# Side-chain substitutions in a minibinder against a sigma-70 region 2 protein

The target was an RNA polymerase sigma-70 region 2 domain-containing protein from Lachnospiraceae.

Target sequence: MEDQKIIALYFQRAETAITESKNKYSRLLLSISYGILKIMADAEECENDTYLKTWNAIPPKQPENLQAFLSKIVRNLSLDRYDSLHAEKRGGGEVPVVLEELSEVLPDKGAIPGESN

Starting binder sequence: SEEEKEFYRALAYMYQRFKSKFKELKKSLEPSSEESKDKFRFLRVAFQLKLSRLSKYAEKNDKYKKIFEDARKVYNKEFKELKKLVEQ

In silico complex, binder last:
């Protein structure tokens, strides 16, 4: 599908805007994010957040180049995620607080087999 | 295995993310509002995208298939409730 048609779907608030964006750009966006993060699960989260940010940005934004627009968002999200991962590895203070909050909402009370295995 | 760890981390991300987003939408919900309908539509598509990834693991192993189906049922119930609230 042509980019201008995809952009029109975002203006129409049609859910197919995200489907068509993923059909056309998922491989590119994952390649960008995985190139930064080296973790496919995190790259997919950045890809998903890219579509979310795009949904909230269009309207009113009208990108001249949809590929460049999406690529910029996924790159910025991936760099933010990368910094967070490296802060967790470097620092003890912020990492313990975040882990404590996450442990209350994570389903590991039910079973995270990677931990039990 | 690394594949098993990756599956359960992806599942945990999905559970936590959508549980939080469901609470947010319910708190800010204005029935028949276009903003609320817009948030619901996006959340539904985001969930379907996550399920598509997890379904690849379900195709390979009956253990993952059961876990995937159970998770899908839980979230489908949540989406049905949200749809009713949004469309009031």
């Amino acid at each position: 599908m042509e980019d201008q048609k995809i952009i029109a779907l975002y203006f129409q608030r049609a859910e197919t805007a995200i489907t068509e964006s993923k059909n056309k750009y998922s491989r590119l966006l994952l390649s960008i994010s995985y190139g930064i993060l080296k973790i496919m699960a995190d790259a997919e989260e950045c890809e998903n957040d890219t579509y979310l940010k795009t949904w909230n940005a269009i309207p009113p934004k009208q990108p001249e180049n949809l590929q460049a627009f999406l690529s910029k968002i996924v790159r910025n999200l991936s760099l933010d995620r990368y910094d967070s991962l490296h802060a967790e590895k470097r620092g003890g203070g912020e990492v313990p607080v975040v882990l404590e909050e996450l442990s209350e909402v994570l389903p590991d009370k039910g079973a995270i087999p990677g931990e039990s295995n | 295995s690394e594949e098993e760890k990756e599956f359960y981390r992806a599942l945990a991300y999905m559970y936590q993310r959508f549980k939080s987003k469901f609470k947010e939408l319910k708190k800010s919900l204005e029935p028949s509002s276009e903003e609320s309908k817009d948030k619901f539509r996006f959340l539904r598509v985001a969930f379907q995208l996550k399920l598509s990834r997890l379904s690849k693991y379900a195709e390979k192993n009956d253990k993952y298939k059961k876990i995937f189906e159970d998770a899908r049922k839980v979230y489908n119930k949540e989406f049905k409730e949200l749809k009713k609230l949004v469309e009031q």

Every structure and every effect on binding described here was predicted by computer, not measured.

## Both helices along the acidic face

The first variant put phenylalanine in place of Tyr8 and histidine in place of Tyr13 on binder helix 1, with asparagine in place of Arg53 on helix 2. It ranked about level with the starting design, which remained the incumbent, or best design so far. His13 lost the tyrosine's contacts with target Glu45 and Arg81, and Asn53 touched target Glu44 without the former salt bridge. New contacts, including those of Phe8 with target Leu99, Ile112 and Pro113, may have compensated.

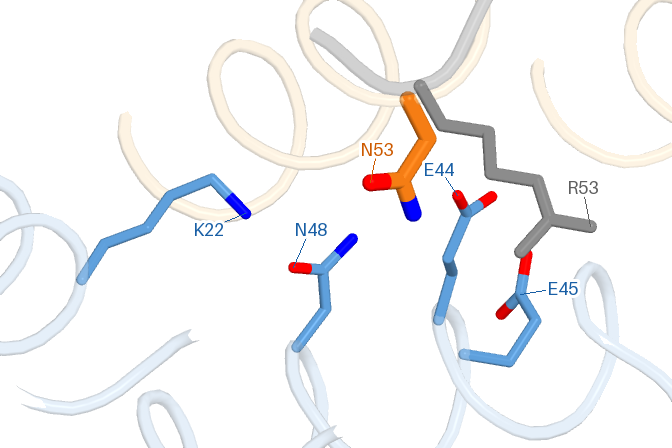
Asparagine (orange) in place of Arg53 (gray) near target Lys22, Glu44, Glu45 and Asn48 (blue), with the old binder laid onto the new pose. Dashes in these pictures mark polar contacts in a single prediction; the text counts only contacts that most of the models share.

With lysine in place of Tyr15 on helix 1 and isoleucine in place of Ala46 on helix 2, predicted affinity rose, and both were kept. Tyr15 had only grazed target Val105, and Lys15 found no lasting partner. Ile46 reached target Asn48, which alanine had not, while helix 1 settled against target Ile39 and Ala41. The larger side chain plausibly filled a gap, although neither substitution was tested alone.

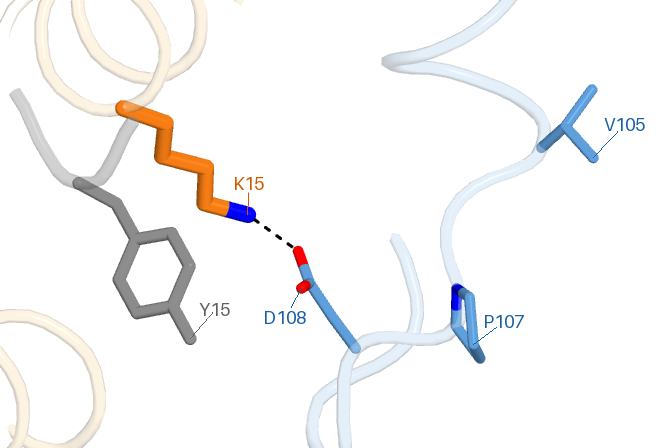
Lysine in place of Tyr15, with target Val105, Pro107 and Asp108.

Tyrosine in place of the new Ile46 left the ranking essentially unchanged, so isoleucine stayed. The ring still lay against target Asn48 and added a hydrogen bond to target Asp49. An extra hydrogen bond need not help, since both partners must give up water to form it.

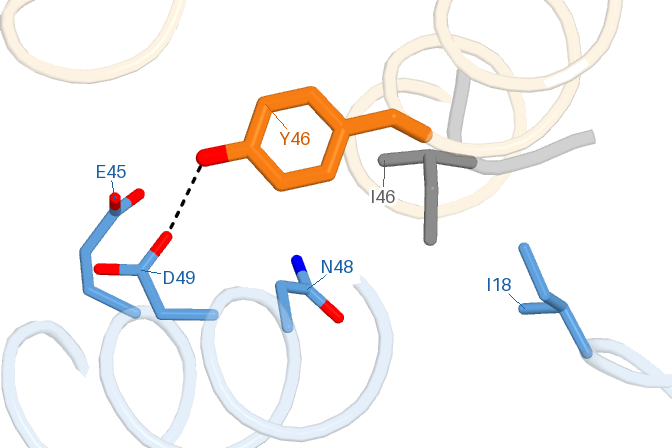
Tyrosine in place of Ile46, with target Ile18, Glu45, Asn48 and Asp49.

Histidine in place of Arg44 on helix 2 came out ahead in the prediction and joined the incumbent. Arginine had formed a salt bridge with target Glu15, whereas histidine only brushed it. The binder shifted, but the contacts did not explain the gain.

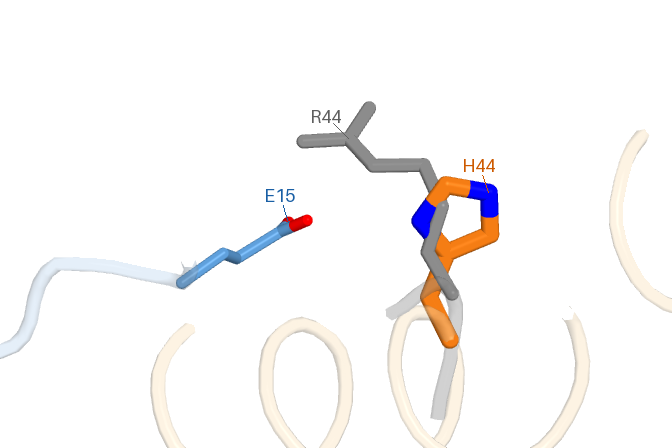
Histidine in place of Arg44, with target Glu15.

Histidine in place of Tyr13, this time alone, gave a far poorer predicted binder and was discarded. The tyrosine had rested on target Ala41, Asp42 and Glu45, hydrogen-bonding to Asp42 and Arg81. Histidine met target Glu101 instead, and binder Glu6 and Arg9 lost contacts around target Ala41. In this background, the longer phenol side chain appeared to hold helix 1 in position.

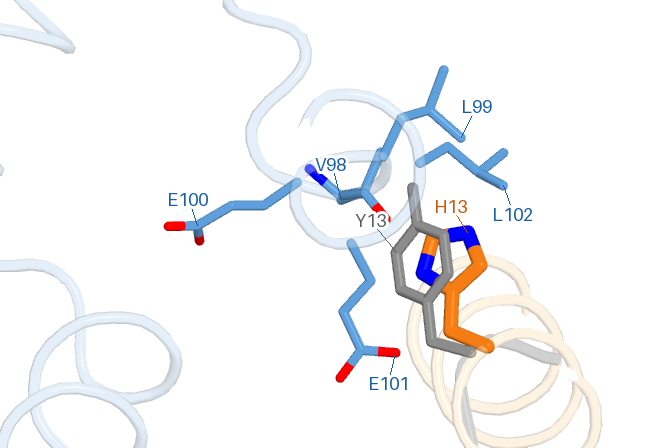
Histidine in place of Tyr13 near target Val98 to Leu102, with the old binder laid onto the new pose.

The next variant combined asparagine in place of Ala12, glutamine in place of Lys50 and lysine in place of Val74, on helices 1, 2 and 3 respectively. It ranked higher and became the incumbent. Binder position 12 remained marginal to the interface and position 74 outside it, while Gln50 replaced a salt bridge to target Glu45 with a hydrogen bond. Elsewhere, binder His44 gained a hydrogen bond to target Glu15, and binder Arg53 moved its salt bridge from target Glu44 to Glu47, also bonding to Asn48. That rearrangement may have mattered, but no single substitution could be credited.

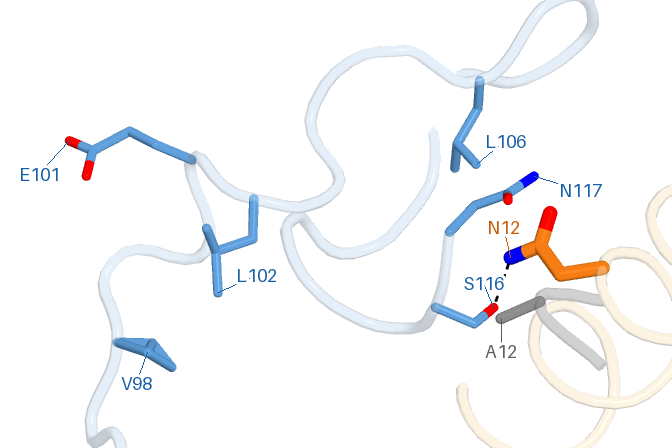
Asparagine in place of Ala12, with target residues including Glu101, Leu102 and Leu106.

## Helix 2 and its surroundings

Predicted affinity fell with tyrosine in place of Ile67 on helix 3, and the incumbent stood. Isoleucine had skimmed target Asp108, and tyrosine made no persistent contact. The effect was probably indirect: binder Arg53 returned to target Glu44, and binder His44 lost its hydrogen bond.

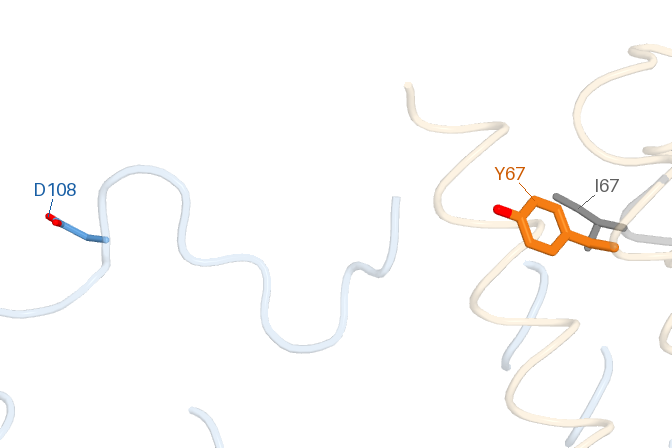
Tyrosine in place of Ile67, with target Asp108.

Tyrosine in place of Gln50 was predicted to destabilize the complex greatly and was dropped. Like glutamine, it hydrogen-bonded to target Glu45, but binder Ile46 came away from target Asn48 and Tyr51, and binder Arg53 left target Glu47. A bulky, rigid ring may have disturbed helix 2 where flexible lysine and glutamine had fitted.

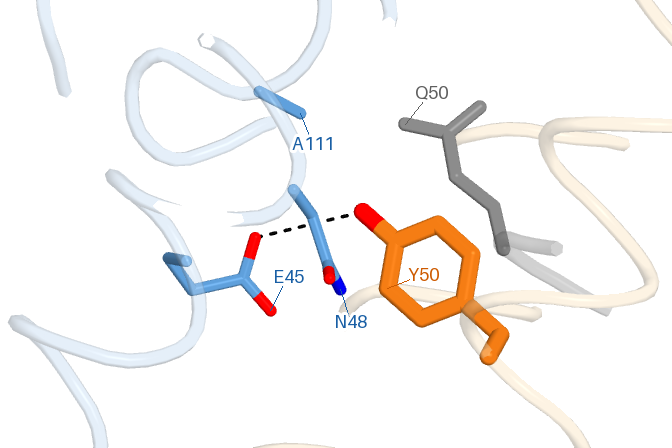
Tyrosine in place of Gln50, with target Glu45, Asn48 and Ala111.

A variant with tyrosine in place of Ser1 at the binder's amino terminus and asparagine in place of Val45 on helix 2 ranked far lower and was set aside. Position 1 had no stable partner either way. Valine had nestled against target Glu15 and Ile18; asparagine still touched Ile18 and bonded to the Glu15 backbone, but binder Phe42 and Ile46 both lost target Tyr51. A polar amide probably suited this partly nonpolar patch poorly, though its effect was not isolated.

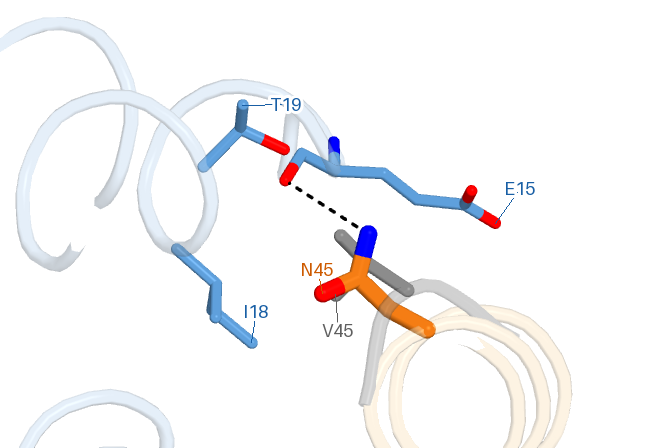
Asparagine in place of Val45, with target Glu15, Ile18 and Thr19.

Isoleucine in place of Leu49 on helix 2 made a better predicted binder and was carried forward. Both isomers leaned on target Lys22, so the contacts offered no clear explanation. Branching nearer the backbone may simply have fitted the lysine's hydrocarbon stem better.

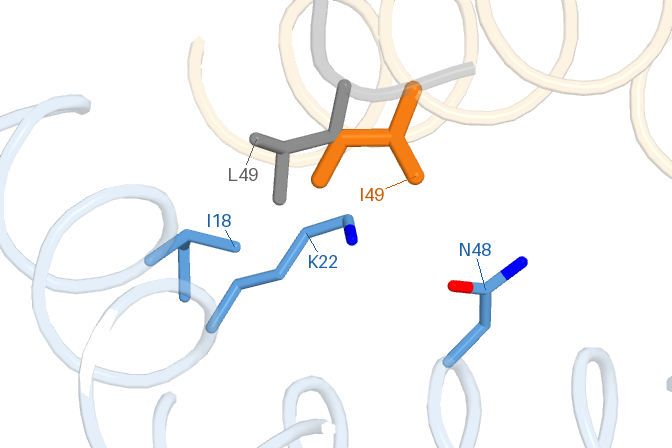
Isoleucine in place of Leu49, with target Ile18, Lys22 and Asn48.

Glutamine in place of Leu43, on the same helix, came out behind in the prediction, and leucine was retained. Neither side chain engaged the target consistently. Leucine may have supported the binder's own fold, but the interface contacts gave no answer.

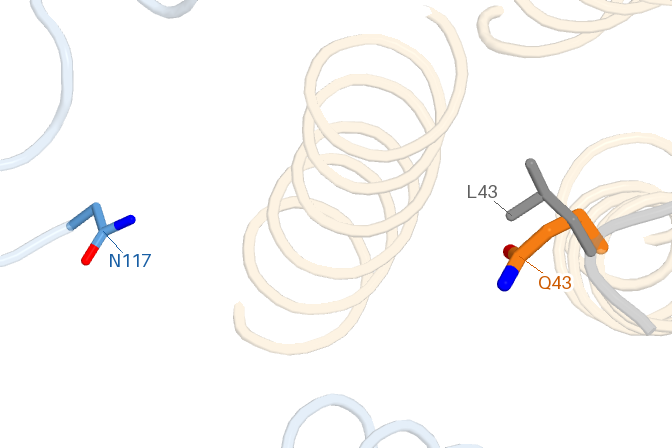
Glutamine in place of Leu43, with target Asn117.

With aspartate in place of Ile49, predicted affinity fell, so isoleucine remained. Aspartate kept the contact with target Lys22 and added a salt bridge to it, yet binder Arg53 lost its bond to target Asn48 and binder Arg9 left target Ile39. The ion pair apparently did not repay the loss of nonpolar surface, or the cost of bringing a carboxylate toward a largely acidic site.

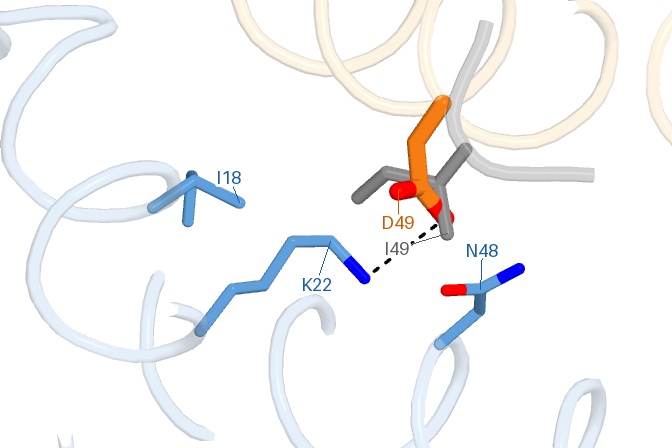
Aspartate in place of Ile49, with target Ile18, Lys22 and Asn48.

## Helix 1 and the start of helix 2

Asparagine in place of Glu6 on helix 1, together with threonine in place of Ile67 on helix 3, was predicted to stabilize the complex, and both entered the incumbent. Glutamate had hydrogen-bonded to the backbone of target Met40 and Ala41, while asparagine kept only the Ala41 bond. Binder position 67 stayed clear of the target, and binder Gln50 lost its bond to target Glu45. These losses did not account for the gain. Removing a negative charge near the acidic face may have helped, but the threonine could also have contributed.

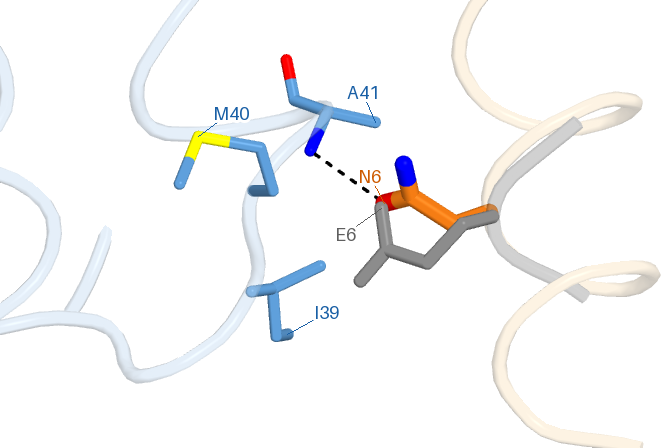
Asparagine in place of Glu6, with target Ile39, Met40 and Ala41.

Another variant carried arginine in place of Tyr8 on helix 1, with lysine in place of Arg41 and glutamate in place of Ile46 on helix 2. It came out far behind in the prediction and was not kept. Position 8 had no regular contact before or after, and Lys41 reproduced arginine's contacts with target Arg13 and Glu15. Glu46, however, lost target Tyr51 and scarcely reached Asn48, while binder Asn6 and Tyr13 lost hydrogen bonds. An acid at a packing position was the likeliest cause, though not a proven one.

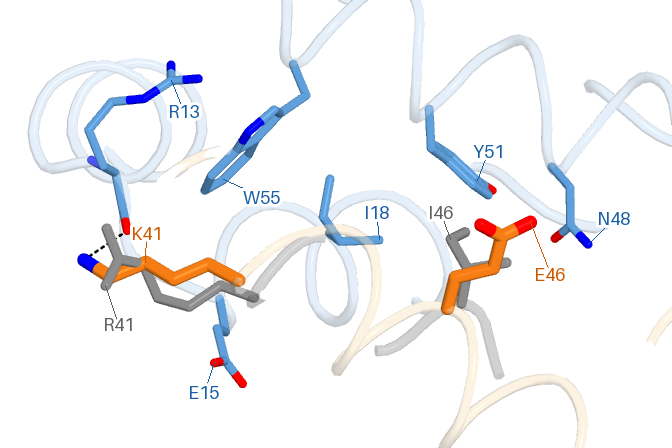
Lysine in place of Arg41 and glutamate in place of Ile46, with target residues including Arg13, Glu15, Asn48 and Tyr51.

Methionine in place of Arg17 on helix 1 and glutamate in place of Asp38 on helix 2 sent predicted affinity sharply down, leaving the incumbent unchanged. Arg17 had formed salt bridges with target Glu45 and Asp49, and Asp38 had paired with target Arg13 and hydrogen-bonded to target Trp55. Neither replacement kept these contacts, and the binder adopted a different pose. Either original residue, or both, may have fixed its orientation.

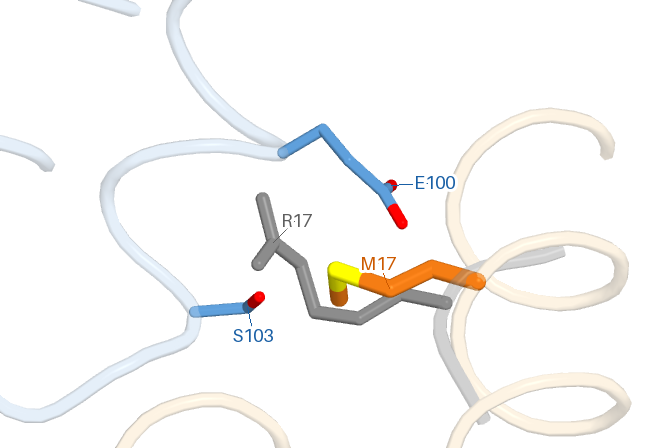
Methionine in place of Arg17 near target Glu100 and Ser103, with the old binder laid onto the new pose.

Arginine in place of Lys5 and histidine in place of Tyr13, both on helix 1, ranked about even with the incumbent and were not adopted. Position 5 stayed out of the interface. This time His13 remained on target Ala41 and Glu45 and bonded to Asp42, though not Arg81, and binder Gln50 regained its bond to target Glu45. The cost of histidine thus seemed to depend on the surrounding sequence.

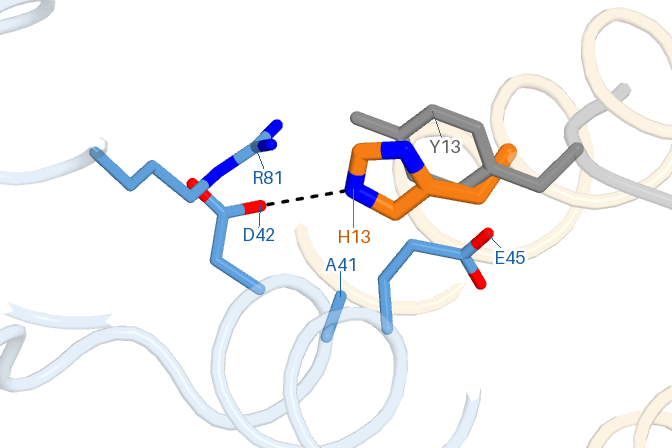
Histidine in place of Tyr13, with target Ala41, Asp42, Glu45 and Arg81.

Pairing glutamine in place of Arg17 with alanine in place of Val45 produced a much poorer predicted binder, which was rejected. Alanine still touched target Glu15 and Ile18, but neutral glutamine lost the salt bridges to target Glu45 and Asp49, and binder Asn6 and Tyr13 slipped from target Ala41. This again pointed to Arg17, although the smaller side chain at position 45 may have shared the blame.

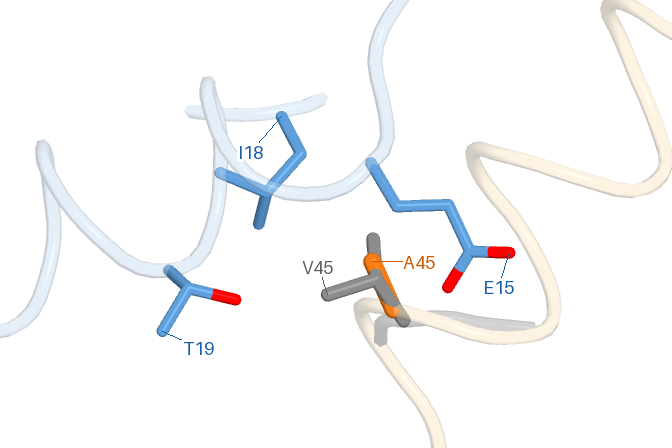
Alanine in place of Val45, with target Glu15, Ile18 and Thr19.

With histidine in place of Asn6 on helix 1 and tyrosine in place of Phe42 on helix 2, the design ranked lower, and neither was kept. His6 exchanged the backbone bond to target Ala41 for packing against target Met40 and Ala41 and a hydrogen bond to Glu44. Tyr42 held on to target Leu52 and Trp55 but lost Ile18 and Tyr51. Its hydroxyl may have been unwelcome in that hydrophobic cluster, though the two effects were not separated.

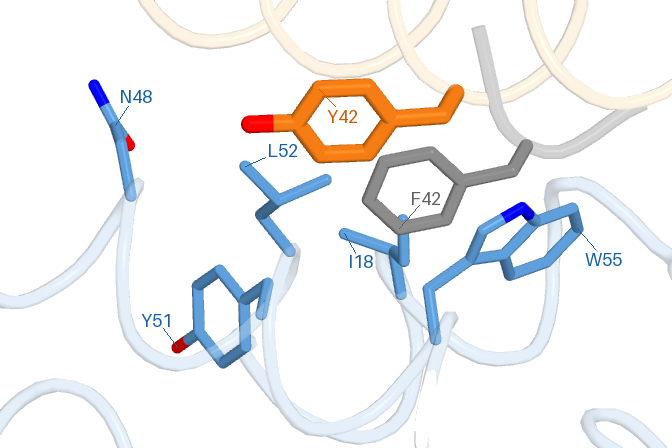
Tyrosine in place of Phe42, with target Ile18, Asn48, Tyr51, Leu52 and Trp55.

## The whole interface

The best design was the incumbent carrying Asn6, Asn12, Lys15, His44, Ile46, Ile49, Gln50, Thr67 and Lys74. It ranked far higher than the starting design, and its interface was predicted with confidence.

Final binder sequence: SEEEKNFYRALNYMKQRFKSKFKELKKSLEPSSEESKDKFRFLHVIFQIQLSRLSKYAEKNDKYKKTFEDARKKYNKEFKELKKLVEQ

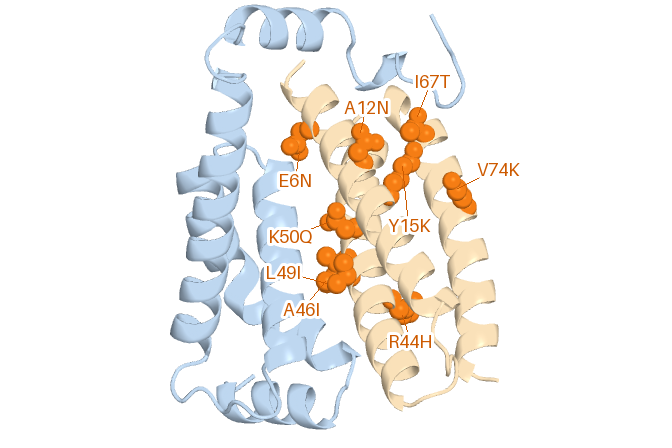
The final complex, with the target pale blue, the binder pale orange and the side chains that differ from the start as orange spheres.

On helix 1, the predictions favored basic and hydrogen-bonding side chains facing the target's acids: Arg9 at target Asp42, Arg17 at target Glu45 and Asp49, and Tyr13 at target Asp42 and Arg81. Histidine was an unreliable stand-in for that tyrosine, and both variants lacking Arg17 ranked far lower. Neutral Asn6 sufficed at the backbone of target Ala41.

On helix 2, they favored a nonpolar center: Phe42 among target Ile18, Tyr51, Leu52 and Trp55, Val45 on target Glu15 and Ile18, Ile46 on target Asn48 and Tyr51, and Ile49 on target Lys22. Tyrosine was also tolerated at position 46. Polar contacts flanked this center, with Asp38 and Arg41 at target Arg13, histidine preferred over arginine at position 44 beside target Glu15, and Arg53 at target Glu47 and Asn48.

The predictions argued against aspartate at binder position 49, glutamine at 43 and tyrosine at 50 or 67. On the weaker evidence of combined substitutions, they also disfavored glutamate at 38 or 46, asparagine at 45 and tyrosine at 42. Overall, they favored keeping both helices seated and the nonpolar center intact over adding an isolated salt bridge or hydrogen bond.